Researcher: The target is an immunity protein 35 domain-containing protein from Pseudomonas, possibly just one domain of it. The site spans strands, helices and loops, and the binder is a nanobody, numbered sequentially along its chain.

Target: MISFEESLDMVINHLSKSPMPLVITYSEGFPDGWLFCFNSKQYVETGDFSFQLVGNGPIFVDKDTGELHFFGTALPPKEYVEEYSLRKRDKK

Starting nanobody: EVQLVESGGGLVQTGDSLRLSCAASGSMFFINLMAWFRQAPGKQRELVARVNIFGRTNYADFAKVRFTISRDTAKQTVYLQMSSLRPEDTAVYYCAVLLGPFDYWGQGTQVTVSS

Backbone model:
Amino acid sequence: MISFEESLDMVINHLSKSPMPLVITYSEGFPDGWLFCFNSKQYVETGDFSFQLVGNGPIFVDKDTGELHFFGTALPPKEYVEEYSLRKRDKK
Amino acid sequence: EVQLVESGGGLVQTGDSLRLSCAASGSMFFINLMAWFRQAPGKQRELVARVNIFGRTNYADFAKVRFTISRDTAKQTVYLQMSSLRPEDTAVYYCAVLLGPFDYWGQGTQVTVSS
Repeated sequence: MISFEESLDMVINHLSKSPMPLVITYSEGFPDGWLFCFNSKQYVETGDFSFQLVGNGPIFVDKDTGELHFFGTALPPKEYVEEYSLRKRDKK
Repeated sequence: EVQLVESGGGLVQTGDSLRLSCAASGSMFFINLMAWFRQAPGKQRELVARVNIFGRTNYADFAKVRFTISRDTAKQTVYLQMSSLRPEDTAVYYCAVLLGPFDYWGQGTQVTVSS
């Protein structure tokens, strides 16, 4: 079982691989892990619409497995997390 | 998820000042972008100002001189100080947390400026 700090480090490391600087915009705790939303650093700092990302679905870190899961943008992030958790429990 | 509760709205006179507050609560660990929007009767919702976690701000042109956005990150609270209010500032003011694809919104607080 990994900590929030470990999951944050994993997400930061993943985002650092992008040639465009990315920053976390939001994180939230859930029973099965942590959710991270992100956007371009320049959009966050300047508000310039031209730097706003599209298709940047949130990243979920499962605290039991340490695996990163990449969600879409078609639903509110919470709904993706709830679907993930239901599927996880149904396999037991 | 995040719940946003605005306060500080009301009926004021032209030239008055008013301070709006918005507290975020819920299971969030980190919020980077908070903002104020407004919607006047018969108009589209428009950005007033936004602030990131480091205190950097962006303002709509109409707000640059008379309005100041600020935040208390420890309390997860954002403020809008409005000065020299005019009747055209009459609107419902909304607090928002800007995630990207799906933002969170408050219920809004009414500001009415009489002449």

Modeller: The structures and binding effects here are computed, so they are plausible estimates rather than measurements. Each step is compared with the reference, the best design so far.

Researcher: Mutations are all in the binder. What does p.Asn32Leu do in CDR1?

Modeller: Predicted binding is reduced. Leucine keeps the backbone hydrogen bond to target Thr25 and reaches Val44, but cannot replace asparagine's hydrogen bond to the Ile24 backbone. Binder Phe30 also loses a bond to target Ser27. The polar amide seems worth more than the added hydrophobic contact.

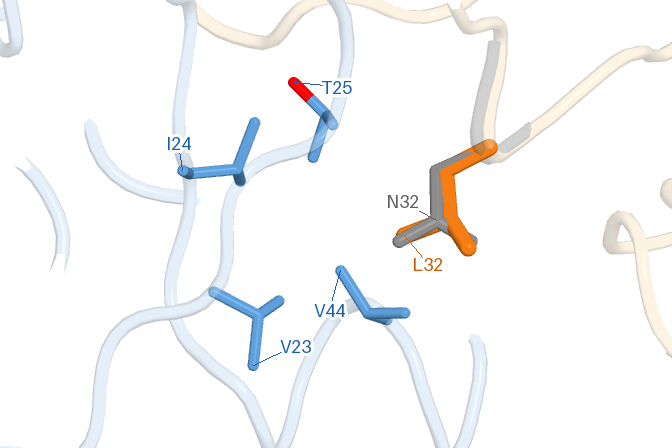
The p.Asn32Leu site with target Ile24, Thr25 and Val44, showing the old side chain in gray, the new in orange and target residues in blue. Here and below, any dashes link polar atoms that lie close in one sampled model; some don't hold up in repeat predictions, and the text doesn't count them.

Researcher: And p.Phe102Val, in CDR3?

Modeller: Predicted binding is greatly reduced. Phenylalanine lies along the target from Thr73 to Pro77, whereas the valine variant cannot be placed reliably. Valine is probably too short to cover that stretch.

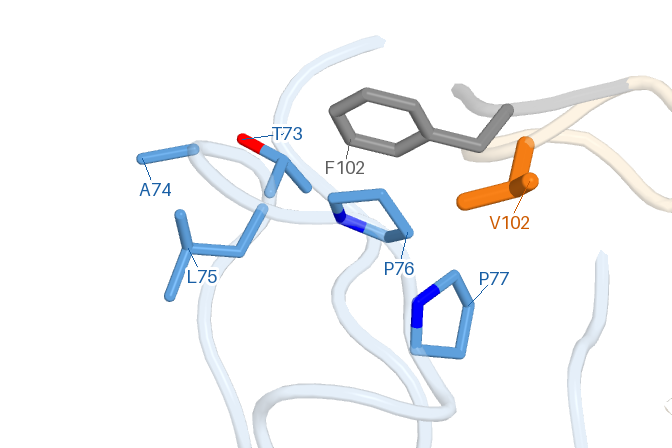
The p.Phe102Val variant overlaid on the earlier pose, with target Thr73 to Pro77.

Researcher: What about p.Phe30His in CDR1?

Modeller: It reduces predicted binding. Phenylalanine rests against target Ile24, Thr25 and Tyr26. Histidine keeps the bonds to target Ser27, but of that patch it touches only Ile24. A smaller, more polar ring apparently covers the strand less well.

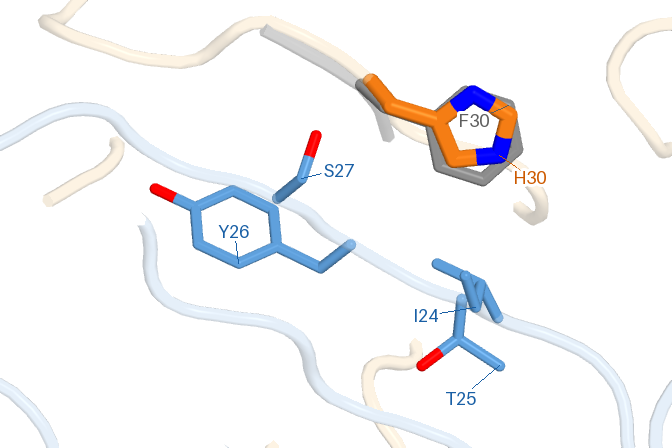
The p.Phe30His site with target Ile24 to Ser27.

Researcher: How does p.Phe30Lys compare with the reference?

Modeller: Predicted binding is sharply reduced. No dependable arrangement emerges, so the new contacts are unknown. A flexible, charged chain is presumably a poor substitute for a hydrophobic ring against target Ile24 to Tyr26.

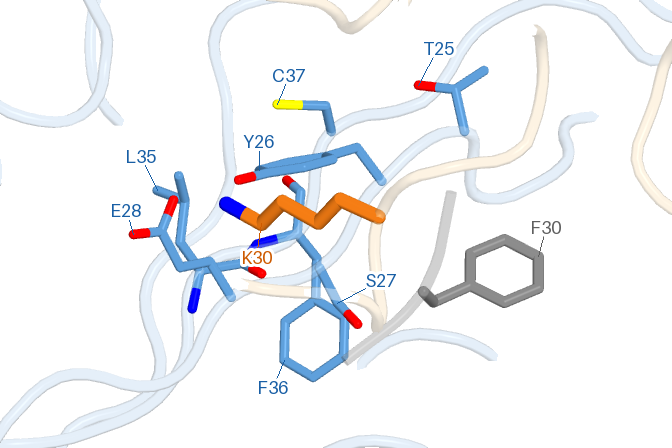
The p.Phe30Lys variant overlaid on the earlier pose, with target Thr25 to Glu28 and Leu35 to Cys37.

Researcher: What follows from p.Leu33Phe, also in CDR1?

Modeller: Reduced predicted binding. Leucine meets Val44 on a target helix, while with phenylalanine the binder's placement is uncertain. The rigid ring may be too bulky there.

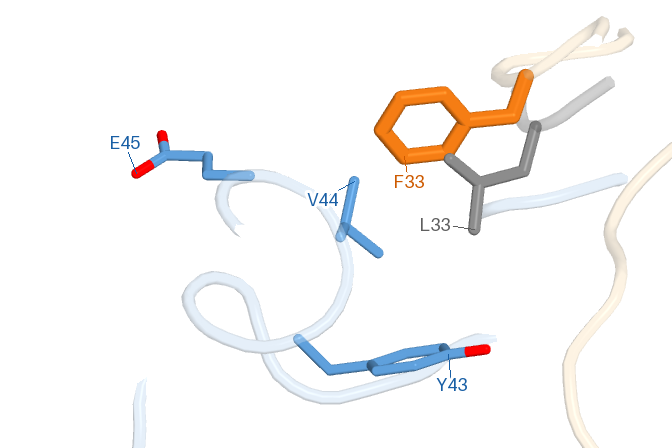
The p.Leu33Phe site with target Tyr43, Val44 and Glu45.

Researcher: Back in CDR3, what does p.Pro101Tyr do?

Modeller: Predicted binding is improved, and this becomes the reference. Proline touches only target Thr73. Tyrosine adds Pro58 and Pro77 and hydrogen-bonds to the Leu75 backbone. Aromatic rings sit well against prolines, and the hydroxyl offers a polar anchor, which plausibly explains the gain.

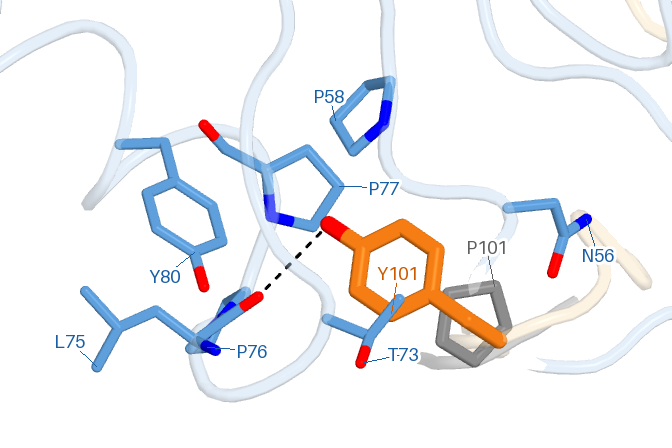
The p.Pro101Tyr site with target Pro58, Thr73, Leu75 and Pro77.

Researcher: And nearby p.Leu99Ile?

Modeller: Predicted binding is essentially unchanged, so leucine stays. Both isomers touch target Tyr26 and Cys37 and bond to Thr25 through their backbone. Binder Phe30 and Arg50 lose hydrogen bonds to target Ser27 and Tyr43, respectively, at no evident cost.

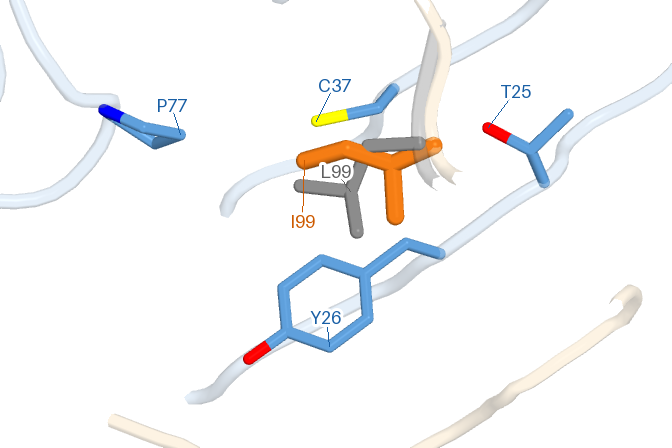
The p.Leu99Ile site with target Thr25, Tyr26 and Cys37.

Researcher: How does this step go, with p.Phe102Ile?

Modeller: Predicted binding is reduced. With Tyr101 beside it, binder Phe102 now contacts just target Pro76 and Pro77. Isoleucine reaches them too, though binder Val2 loses touch with target Tyr26. A flat ring may suit the prolines better than a branched chain.

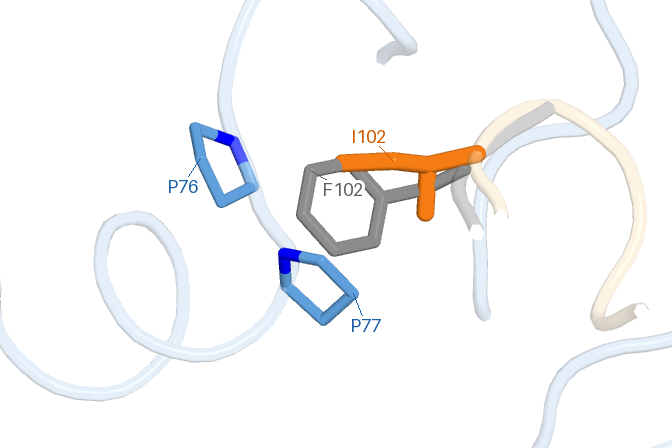
The p.Phe102Ile site with target Pro76 and Pro77.

Researcher: What about p.Phe29Leu in CDR1?

Modeller: This improves predicted binding and joins Tyr101 in the reference. Leucine gives up target Trp34 and picks up Glu28, retaining Phe4, Ser27, Gly29 and the backbone bond to Ser27. It may fit more comfortably, but the exchange of contacts alone doesn't explain the gain.

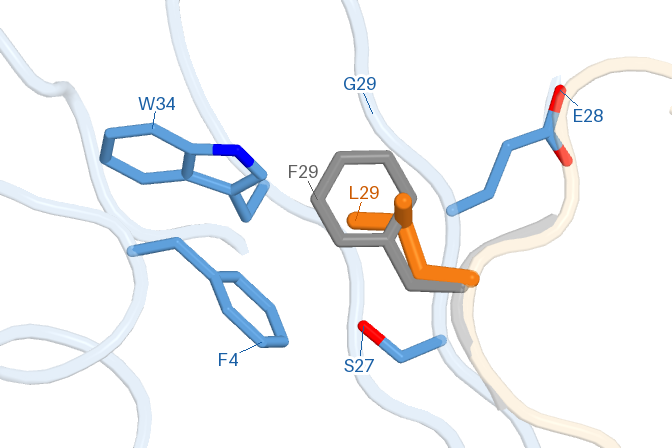
The p.Phe29Leu site with target Phe4, Ser27, Glu28, Gly29 and Trp34.

Researcher: Next door, what does p.Phe30Gln do?

Modeller: Predicted binding is reduced. Glutamine hydrogen-bonds to target Ser27 through the backbone but loses the ring's packing along Ile24 to Ser27. Binder Ser27 also drops its backbone bond to target Gly29. As with histidine and lysine, a more polar residue seems unable to replace the hydrophobic cover.

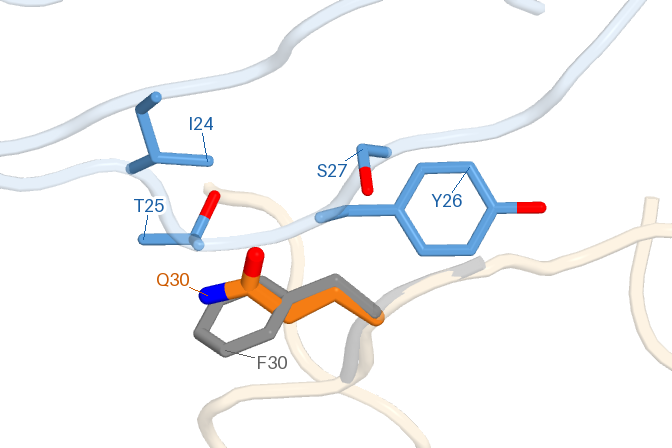
The p.Phe30Gln site with target Ile24 to Ser27.

Researcher: And p.Gly100Asn in CDR3?

Modeller: It leaves predicted binding about the same and is not kept. Glycine only grazes target Asn39 and Gln52, while asparagine meets Cys37 and bonds to the Asn56 backbone. The cost of shedding water or losing glycine's flexibility might offset those contacts.

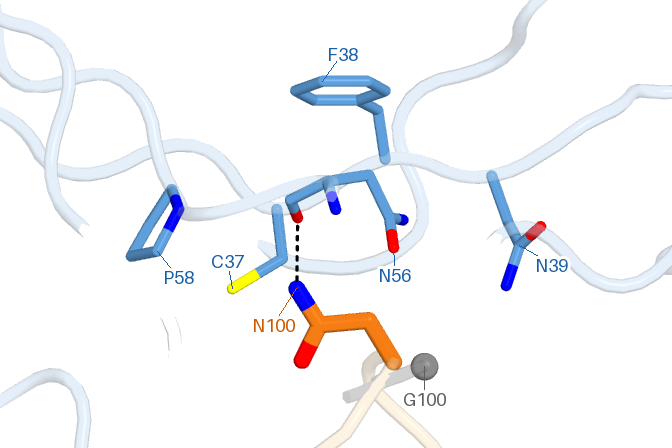
The p.Gly100Asn site with target Cys37, Asn39 and Asn56.

Researcher: What happens with p.Phe102Tyr?

Modeller: Predicted binding holds steady, and phenylalanine remains. Either ring lies against target Pro76 and Pro77, and the hydroxyl finds no partner on the target. Given the valine and isoleucine results, the ring appears to be what matters.

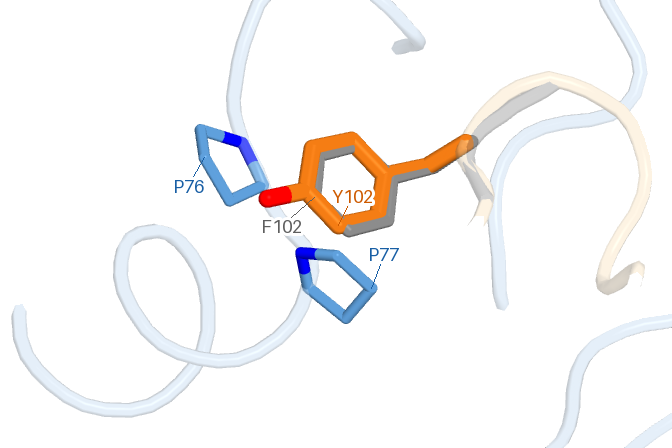
The p.Phe102Tyr site with target Pro76 and Pro77.

Researcher: How about p.Tyr101Arg?

Modeller: Here predicted binding is reduced. Arginine touches target Thr73 and bonds to its backbone, but gives up Pro58, Pro77 and the Leu75 bond. Binder Phe102 regains target Ala74 and Leu75, while binder Leu99 loses its bond to target Thr25. Tyrosine's reach across the prolines looks hard to replace.

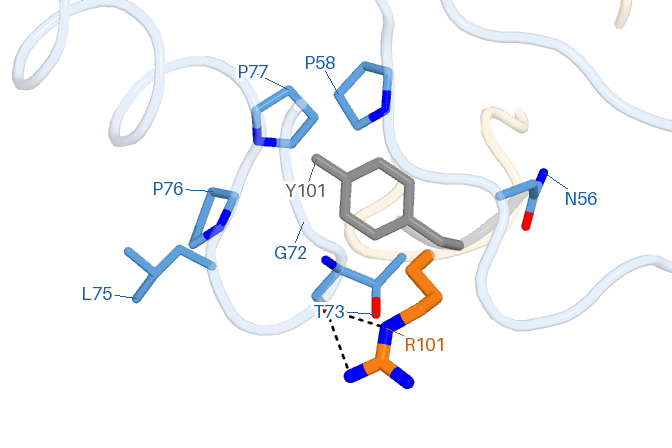
The p.Tyr101Arg site with target Pro58, Thr73, Leu75 and Pro77.

Researcher: What does p.Leu99Ala do?

Modeller: Predicted binding is improved, making this the new reference. Alanine keeps target Tyr26 and the backbone bond to Thr25 but no longer reaches Cys37. Binder Glu1 loses its salt bridge to target Lys78, and binder Phe30 its contact with target Tyr26. These losses don't explain the gain; perhaps a small residue relieves crowding that leucine and isoleucine share.

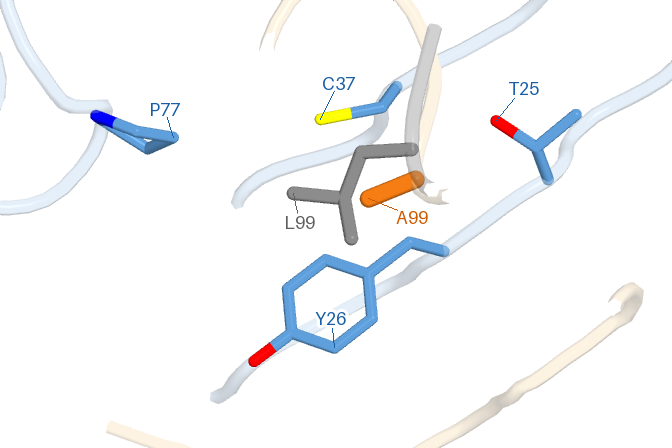
The p.Leu99Ala site with target Thr25, Tyr26 and Cys37.

Researcher: And p.Gly100Ala beside it?

Modeller: Predicted binding is effectively unchanged, so glycine stays. Both residues merely brush target Thr25, Phe38, Asn39 and Asn56, with alanine also skimming Cys37. The methyl group seems tolerated but contributes little.

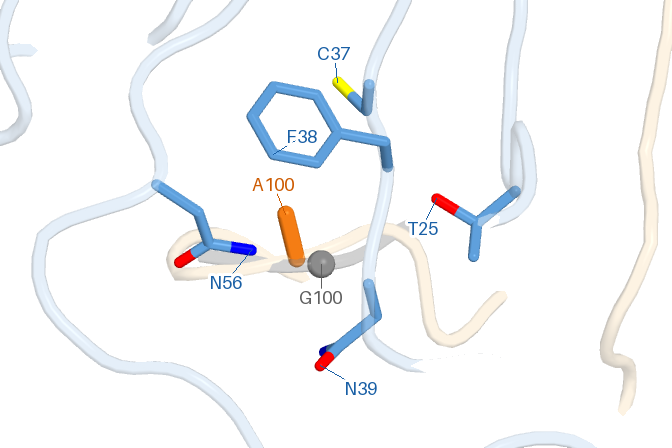
The p.Gly100Ala site with target Thr25, Cys37, Phe38, Asn39 and Asn56.

Researcher: What about p.Leu98Trp in CDR3?

Modeller: Predicted binding is strongly reduced, and leucine stays. Leucine hardly meets target Thr25, whereas tryptophan presses against Thr25, Asn39 and Tyr43, and the salt bridge from binder Glu1 to target Lys78 returns. The added contacts don't account for the drop, though the large ring may strain the loop or bury polar groups.

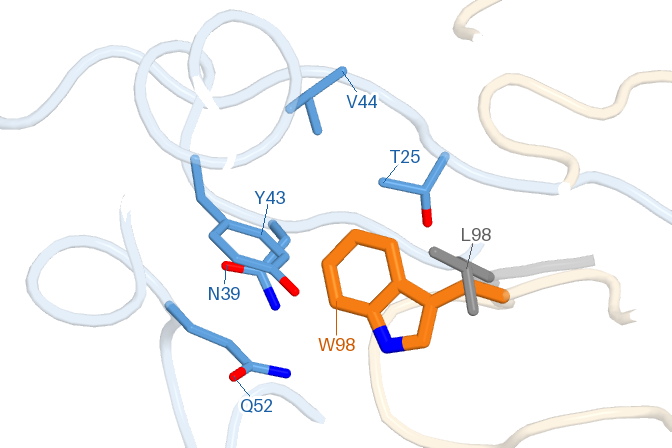
The p.Leu98Trp site with target Thr25, Asn39 and Tyr43.

Researcher: Which design is best overall?

Modeller: The one carrying p.Phe29Leu, p.Leu99Ala and p.Pro101Tyr. Its predicted binding is greatly improved over the start, and its interface is modelled with confidence.

Final nanobody: EVQLVESGGGLVQTGDSLRLSCAASGSMLFINLMAWFRQAPGKQRELVARVNIFGRTNYADFAKVRFTISRDTAKQTVYLQMSSLRPEDTAVYYCAVLAGYFDYWGQGTQVTVSS

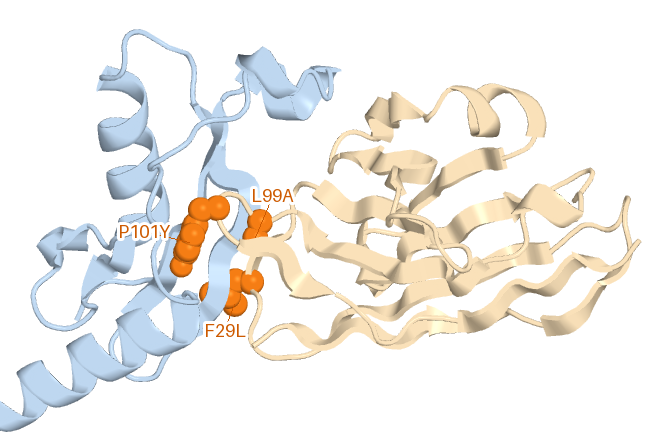
The final complex, with the target in pale blue, the binder in pale orange and the side chains that differ from the start as orange spheres.

Researcher: So what does this target want from a binder?

Modeller: Along the target strand from Ile24 to Glu28, the predictions favor backbone pairing with CDR1, supported by leucine at binder position 29, a hydrophobic ring at 30 and asparagine's amide at 32. The target's prolines favor aromatics: tyrosine at binder 101, which also bonds to the target Leu75 backbone, and phenylalanine or tyrosine at 102. Binder 99 does best with small alanine, keeping its backbone bond to target Thr25, while 100 accepts glycine, alanine or asparagine. Binder Arg50, Arg56 and Asn58 bond to the target backbone from Tyr43 to Thr46, though their importance is untested.

The predictions argue against polar or charged residues at binder 30, leucine at 32, arginine at 101, branched aliphatic chains at 102 and bulky rings at 33 or 98. They favor a good fit over simply adding contacts.